# Redesigning a nanobody against a Variovorax DUF1488 protein

The target is a DUF1488 family protein from an unclassified Variovorax.

Target sequence: MQEASSRPFEYRGISISIKVDSAADSVFGHADLFANDEFKARLSLGSARSRPDEVRDRLRCLAKAKVDVWATCRSAMAH

Starting nanobody sequence: QVQLQESGGGLVQAGGSLKLSCTASGLTSSIYAMGWFRQIARKKREFVASIRRSDGSTNYLDSVKGRFIISRDDAKNTLYLQMNSLKPEDTAVYYCAAETFGLSDGEIFATEYWGQGTQVTVSS

Co-folded model of the target and the binder:
Amino acid sequence: MQEASSRPFEYRGISISIKVDSAADSVFGHADLFANDEFKARLSLGSARSRPDEVRDRLRCLAKAKVDVWATCRSAMAH
Amino acid sequence: QVQLQESGGGLVQAGGSLKLSCTASGLTSSIYAMGWFRQIARKKREFVASIRRSDGSTNYLDSVKGRFIISRDDAKNTLYLQMNSLKPEDTAVYYCAAETFGLSDGEIFATEYWGQGTQVTVSS
């Protein structure tokens, strides 16, 4: 069993930390989103057969999409 | 926002059966798929099974295929997991999850909505 995490990255001011665990027959991971060091959300992803790098890439895409929605809704609410 | 509530867990002898239920409430029209994960003690959660709302297609963890049956009753917003031929290694907390991203592709299940979990204990 291999555990792997990548260094946090920033996207539009949000810090995103991704951790993926894999076993022989399953992969599970999550992306934690932080604003100003405050936890805001966790997106989780599981798969029976996907590779860990595929899960990590999908989590990155989903996390960025979540941030984009927040930015859009925040701008709309400011008006 | 979606709320999920599991029930049906318990203690059962190996070879036995249990049926888990999960009722969804709130913004249920945003749910594209529902699924079950489990967390074995001291391990990370793992995918168990999912069912897509649009066509009823299912996906299963290989180790449960043929023993577990996922199903859904849309009228009741209720997800089921029939667990047959239970083994001690199936002992876990089982979590219901709802996929609201619209990106379920049969290999991957993404969620931010979880139930509180229900304990299933299978004794040898």

Every structure and binding outcome here is a computer prediction, not a measurement.

## Trial 1: Positions 105 and 111

The changes are D to Q at position 105 and T to L at position 111, both in the binder's CDR3 loop (numbering runs sequentially along each chain). Predicted verdict: a large loss against the starting design.

Originally, D105 forms a salt bridge with target R58, and T111 makes a backbone-to-backbone hydrogen bond with target S44. The variant cannot be placed reliably on the target. Losing the charge may matter, but neither change can be blamed alone.

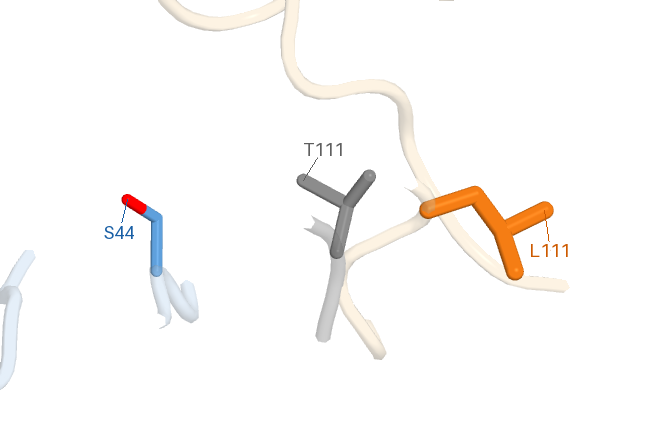
T to L at position 111 beside target S44, with the old side chain gray, the new one orange and the target blue. Throughout, dashed lines are the polar contacts of just the one model drawn; the text goes by what most predictions agree on, which may be fewer bonds.

## Trial 2: Position 105

D to E at position 105 is predicted to be detrimental to binding relative to the current lead, still the starting design.

Glutamate keeps the charge that pairs with target R58, yet no dependable binding arrangement emerges. Its extra carbon may put that charge in the wrong place.

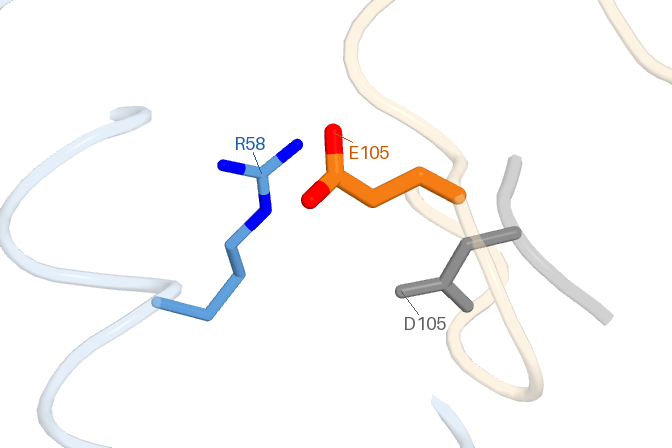
D to E at position 105, with target R58.

## Trial 3: Position 112

The variant with E to K at position 112, in CDR3, is a far weaker predicted binder than the current lead.

E112 rests against target L43 and forms a salt bridge with target K66. Lysine would turn that attraction into repulsion, a plausible cause, although the variant's placement is too uncertain to confirm it.

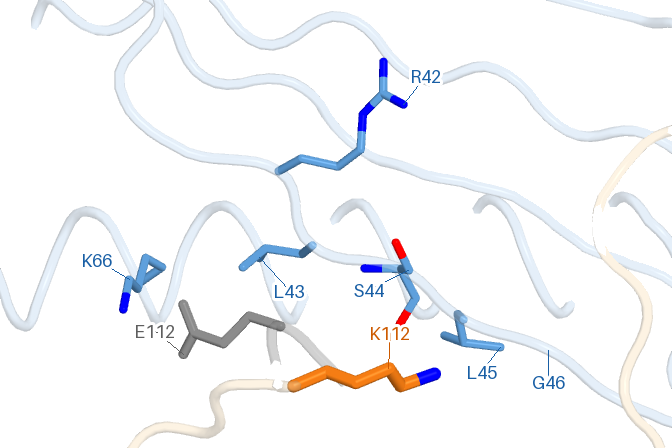
E to K at position 112, laid onto the earlier design's pose near target L43 and K66.

## Trial 4: Position 108

With I to D at position 108, in CDR3, binding is expected to improve.

Isoleucine lies against target L45 and S50. Aspartate keeps the L45 contact, hydrogen-bonds to target S47 and S50, and forms a salt bridge with target R58. A small acid seems to suit these hydroxyl groups and this positive charge better than a hydrocarbon does. This variant becomes the current lead.

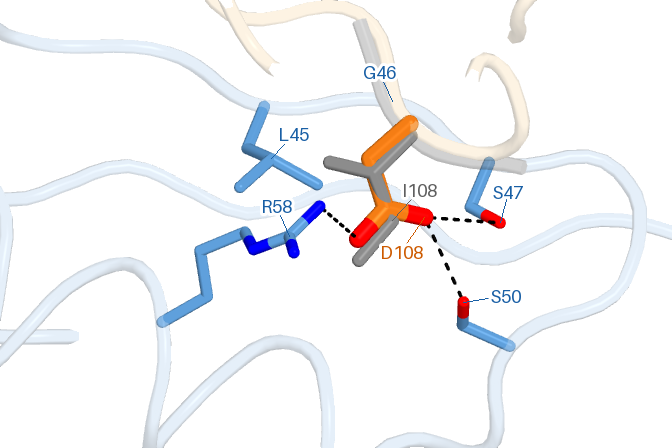
I to D at position 108, with target L45, S47, S50 and R58.

## Trial 5: Positions 103 and 107

Introduced together into CDR3, L to W at position 103 and E to Q at position 107 are a setback for predicted binding.

L103 touches target R58 in the current lead, whereas tryptophan meets target L62. Position 107 keeps its backbone hydrogen bond to target S47, and binder E46 no longer sits near the like-charged target D25. These contacts do not clearly explain the loss or separate the two changes.

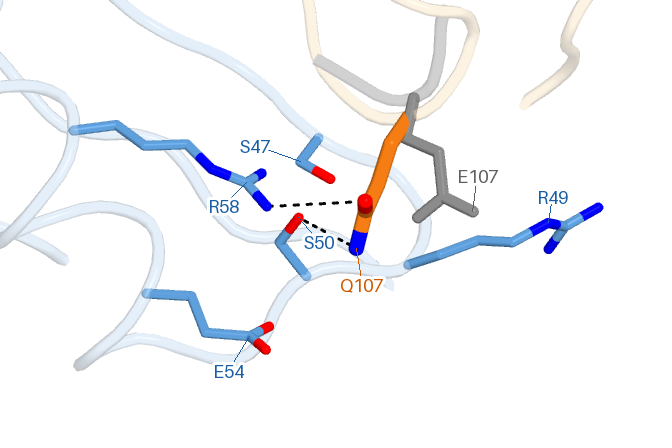
E to Q at position 107, with target S47, R49, S50, E54 and R58.

## Trial 6: Position 59

The change is N to M at position 59, in CDR2. Computed verdict: a loss.

Asparagine hydrogen-bonds to target R49, while methionine only grazes target A48. Binder L61 also loses contact with target D25. The change appears to give up a polar bond for little in return.

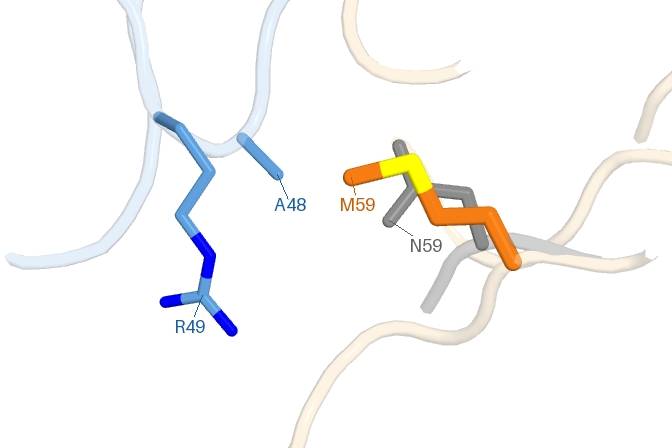
N to M at position 59, with target A48 and R49.

## Trial 7: Positions 59 and 107

N to M at position 59 with E to R at position 107 is predicted to benefit binding relative to the current lead.

M59 now settles against target A48 and R49. R107 keeps the backbone hydrogen bond to target S47 and adds one to S50, a hydrogen bond to the R49 backbone and a salt bridge with E54. Binder D108 loses its hydrogen bonds to target S47 and S50.

Because M59 alone loses, the change at 107 is what turns the result, perhaps by removing a negative charge near target E54. Both changes enter the current lead.

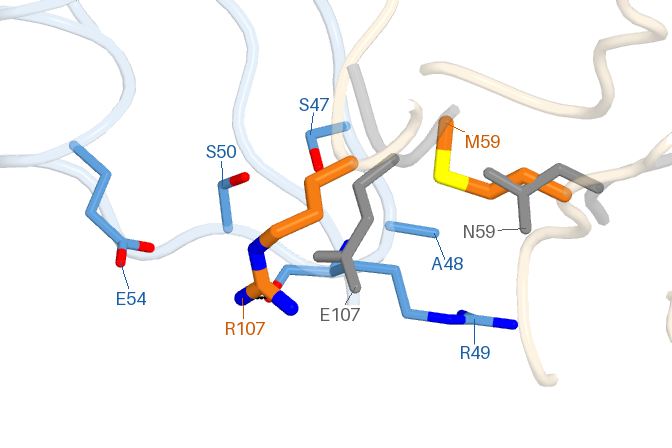
E to R at position 107 and N to M at position 59, with target S47, A48, R49, S50 and E54.

## Trial 8: Position 104

The variant with S to R at position 104, in CDR3, is modelled as a weaker binder than the current lead.

Serine just brushes target R58, and arginine finds no lasting partner. Binder D108 regains a hydrogen bond to target S47, but binder F47 loses contact with that serine, and M59 and R107 lose contacts with target R49. A long, positive side chain near R58 may unsettle the loop.

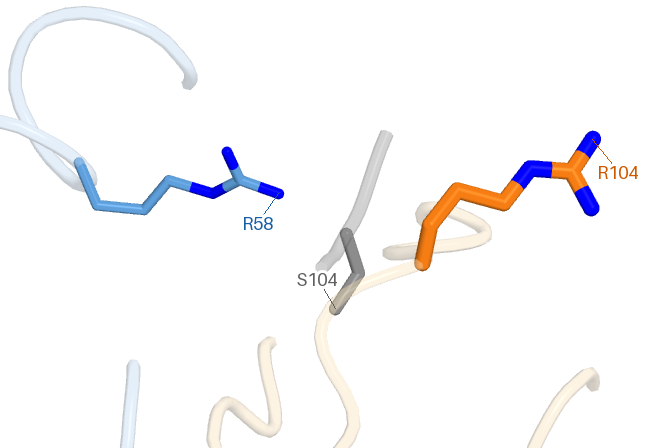
S to R at position 104, with target R58.

## Trial 9: Positions 59 and 108

With M to I at position 59 and D to S at position 108, binding is expected to suffer.

Isoleucine loses methionine's hold on target A48 and R49. Serine still touches target L45 but cannot form the salt bridge with R58, and binder R107 loses hydrogen bonds to target R49 and S50. Either change could be responsible.

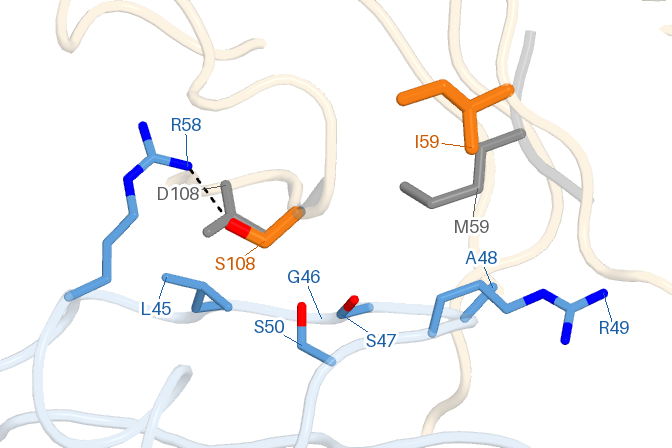
D to S at position 108 and M to I at position 59, with target L45, A48, R49 and R58.

## Trial 10: Positions 103 and 108

Introduced together, L to D at position 103 and D to L at position 108 are a major setback for predicted binding.

In the current lead both residues engage target R58, L103 through a backbone hydrogen bond and D108 through a salt bridge. The variant yields no trustworthy complex, so we can only infer that an acid at 103 does not replace the one at 108.

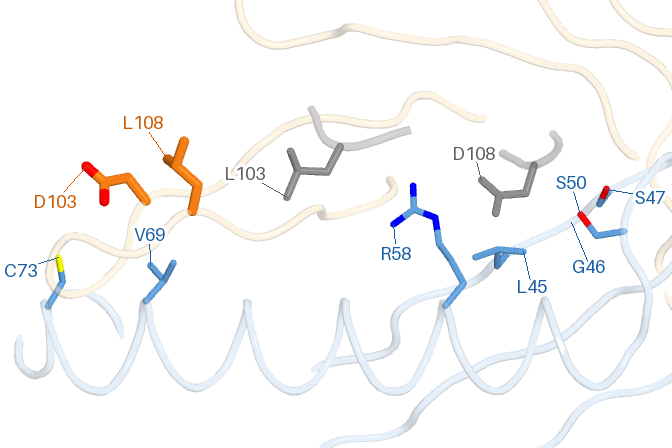
D to L at position 108 and L to D at position 103, laid onto the earlier design's pose with target L45, R58, V69 and C73.

## Trial 11: Position 108

The change is D to E at position 108. Predicted verdict: a loss.

Glutamate keeps the contact with target L45 and the salt bridge with R58, and adds a hydrogen bond to S50. However, binder R107 loses its backbone bond to that serine, and M59 slips off target R49. The longer acid seems to fit at its neighbours' expense.

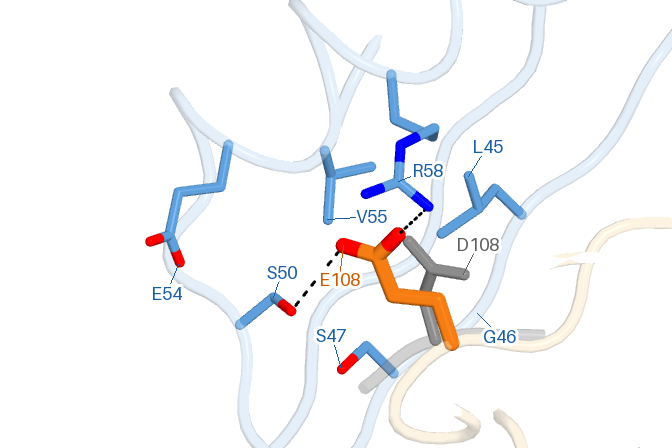
D to E at position 108, with target L45, S50 and R58.

## Trial 12: Position 109

F to L at position 109, in CDR3, is predicted to be beneficial for binding.

Both residues make the same backbone-to-backbone hydrogen bond with target G46, so the contacts do not explain the gain. The smaller side chain may simply be easier to accommodate. L109 joins the current lead.

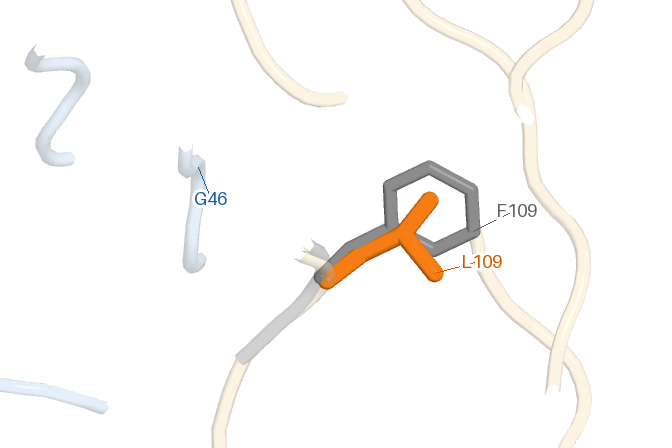
F to L at position 109, with target G46.

## Trial 13: Position 107

The variant with R to N at position 107 is about level with the current lead in predicted binding.

Asparagine keeps the backbone hydrogen bonds to target S47 and S50 but loses the bond to R49 and the salt bridge with E54. That bridge therefore looks dispensable, although a new one between binder K44 and target E3 may compensate. The current lead keeps R107.

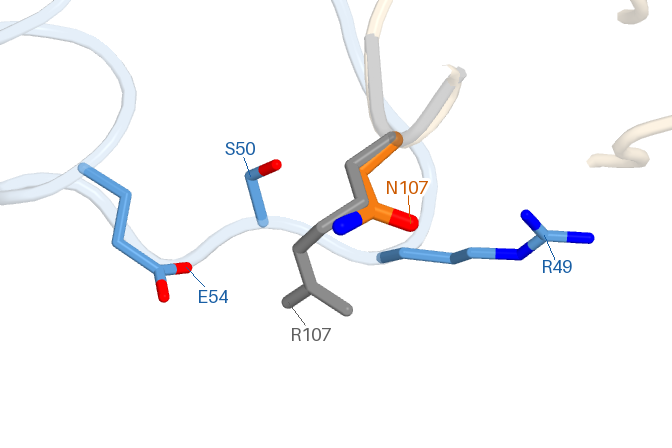
R to N at position 107, with target R49, S50 and E54.

## Trial 14: Position 110

With A to F at position 110, in CDR3, binding is expected to be severely compromised.

Alanine sits against target L45, and phenylalanine also reaches L43 and L62. Meanwhile, binder F101 loses target L62, binder E99 loses its salt bridge with target R58, and R107 loses its backbone bond to target S50. The ring probably crowds a space that is already well filled.

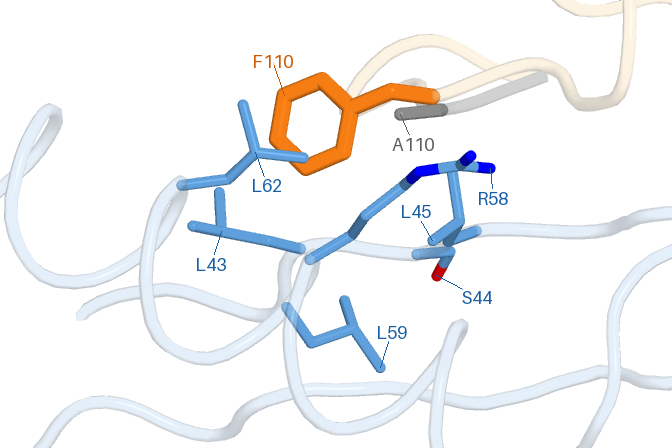
A to F at position 110, with target L43, L45, R58 and L62.

## Trial 15: Position 108

Introduced into the current lead, D to I at position 108 is a large setback for modelled binding.

The restored isoleucine touches target L45, S47 and R58 but cannot form aspartate's salt bridge. Binder E99 also loses its bridge to R58, and although D105 regains one, it apparently cannot make up the difference.

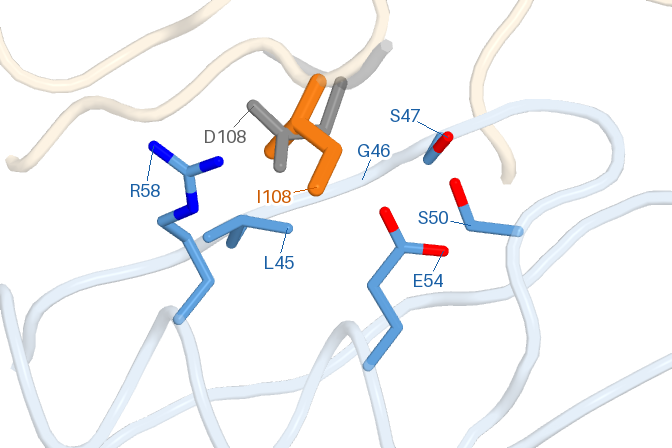
D to I at position 108, with target L45, S47 and R58.

## Trial 16: Position 104

The change is S to Q at position 104. Computed verdict: a loss.

Serine's light touch on target R58 disappears, as do binder E99's bridge to R58 and R107's backbone bond to target S50. Since neutral glutamine and positive arginine both lose, size is a likelier explanation than charge alone.

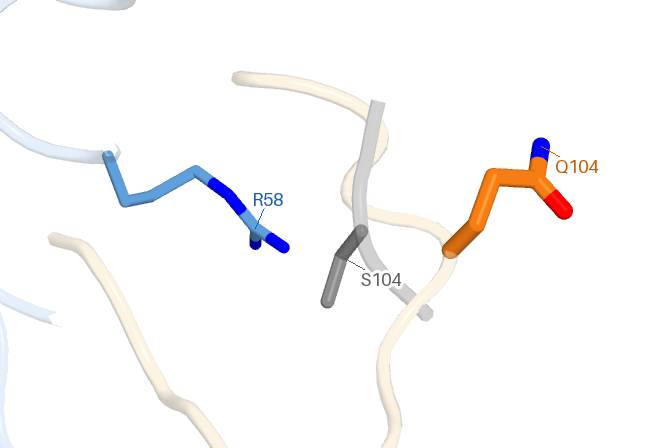
S to Q at position 104, with target R58.

## Trial 17: Positions 108 and 109

D to I at position 108 with L to I at position 109 is predicted to be highly detrimental to binding.

In the current lead, D108 pairs with target R58 and L109 bonds to the backbone of target G46. The variant has no reliable placement. I108 alone causes a large loss in trial 15, so the effect of I109 remains unknown.

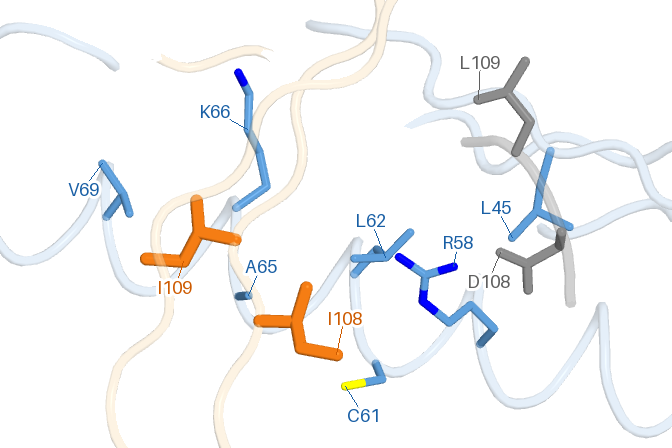
D to I at position 108 and L to I at position 109, laid onto the earlier design's pose with target L45, R58 and L62.

## The final design

The best design comes from trial 12 and carries M59, R107, D108 and L109. Its predicted binding is far better than the starting design's, with moderate confidence in the modelled interface.

Final sequence: QVQLQESGGGLVQAGGSLKLSCTASGLTSSIYAMGWFRQIARKKREFVASIRRSDGSTMYLDSVKGRFIISRDDAKNTLYLQMNSLKPEDTAVYYCAAETFGLSDGRDLATEYWGQGTQVTVSS

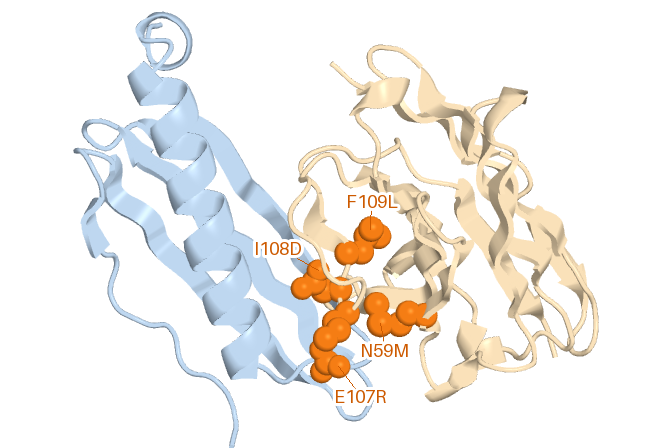
The whole final complex, with the target pale blue, the binder pale orange and the side chains that differ from the start as orange spheres.

## What this target wants

The predictions favor a CDR3 that runs along the target's strand, with binder L109 and T111 bonding to the backbone of target G46 and S44. Nonpolar contacts surround this pairing: framework F37 and W114 meet target F28, and binder F101 meets target L43 and L62.

They also favor acids facing the target's positive residues: binder D108 and E99 at target R58, and binder E112 at target K66. At 108, the short aspartate beats both glutamate and isoleucine. Position 107 does about equally well with arginine or asparagine, and 109 does better with leucine than phenylalanine. M59 lies against target A48 and R49, but has no demonstrated benefit of its own.

The predictions argue against removing or lengthening the acid at 108, reversing the charge at 112, and putting bulky side chains at 104 or 110. Lengthening D105 also hurts, at least in the starting design. Extra contacts at one position appear to be a poor trade when they cost neighbouring residues theirs.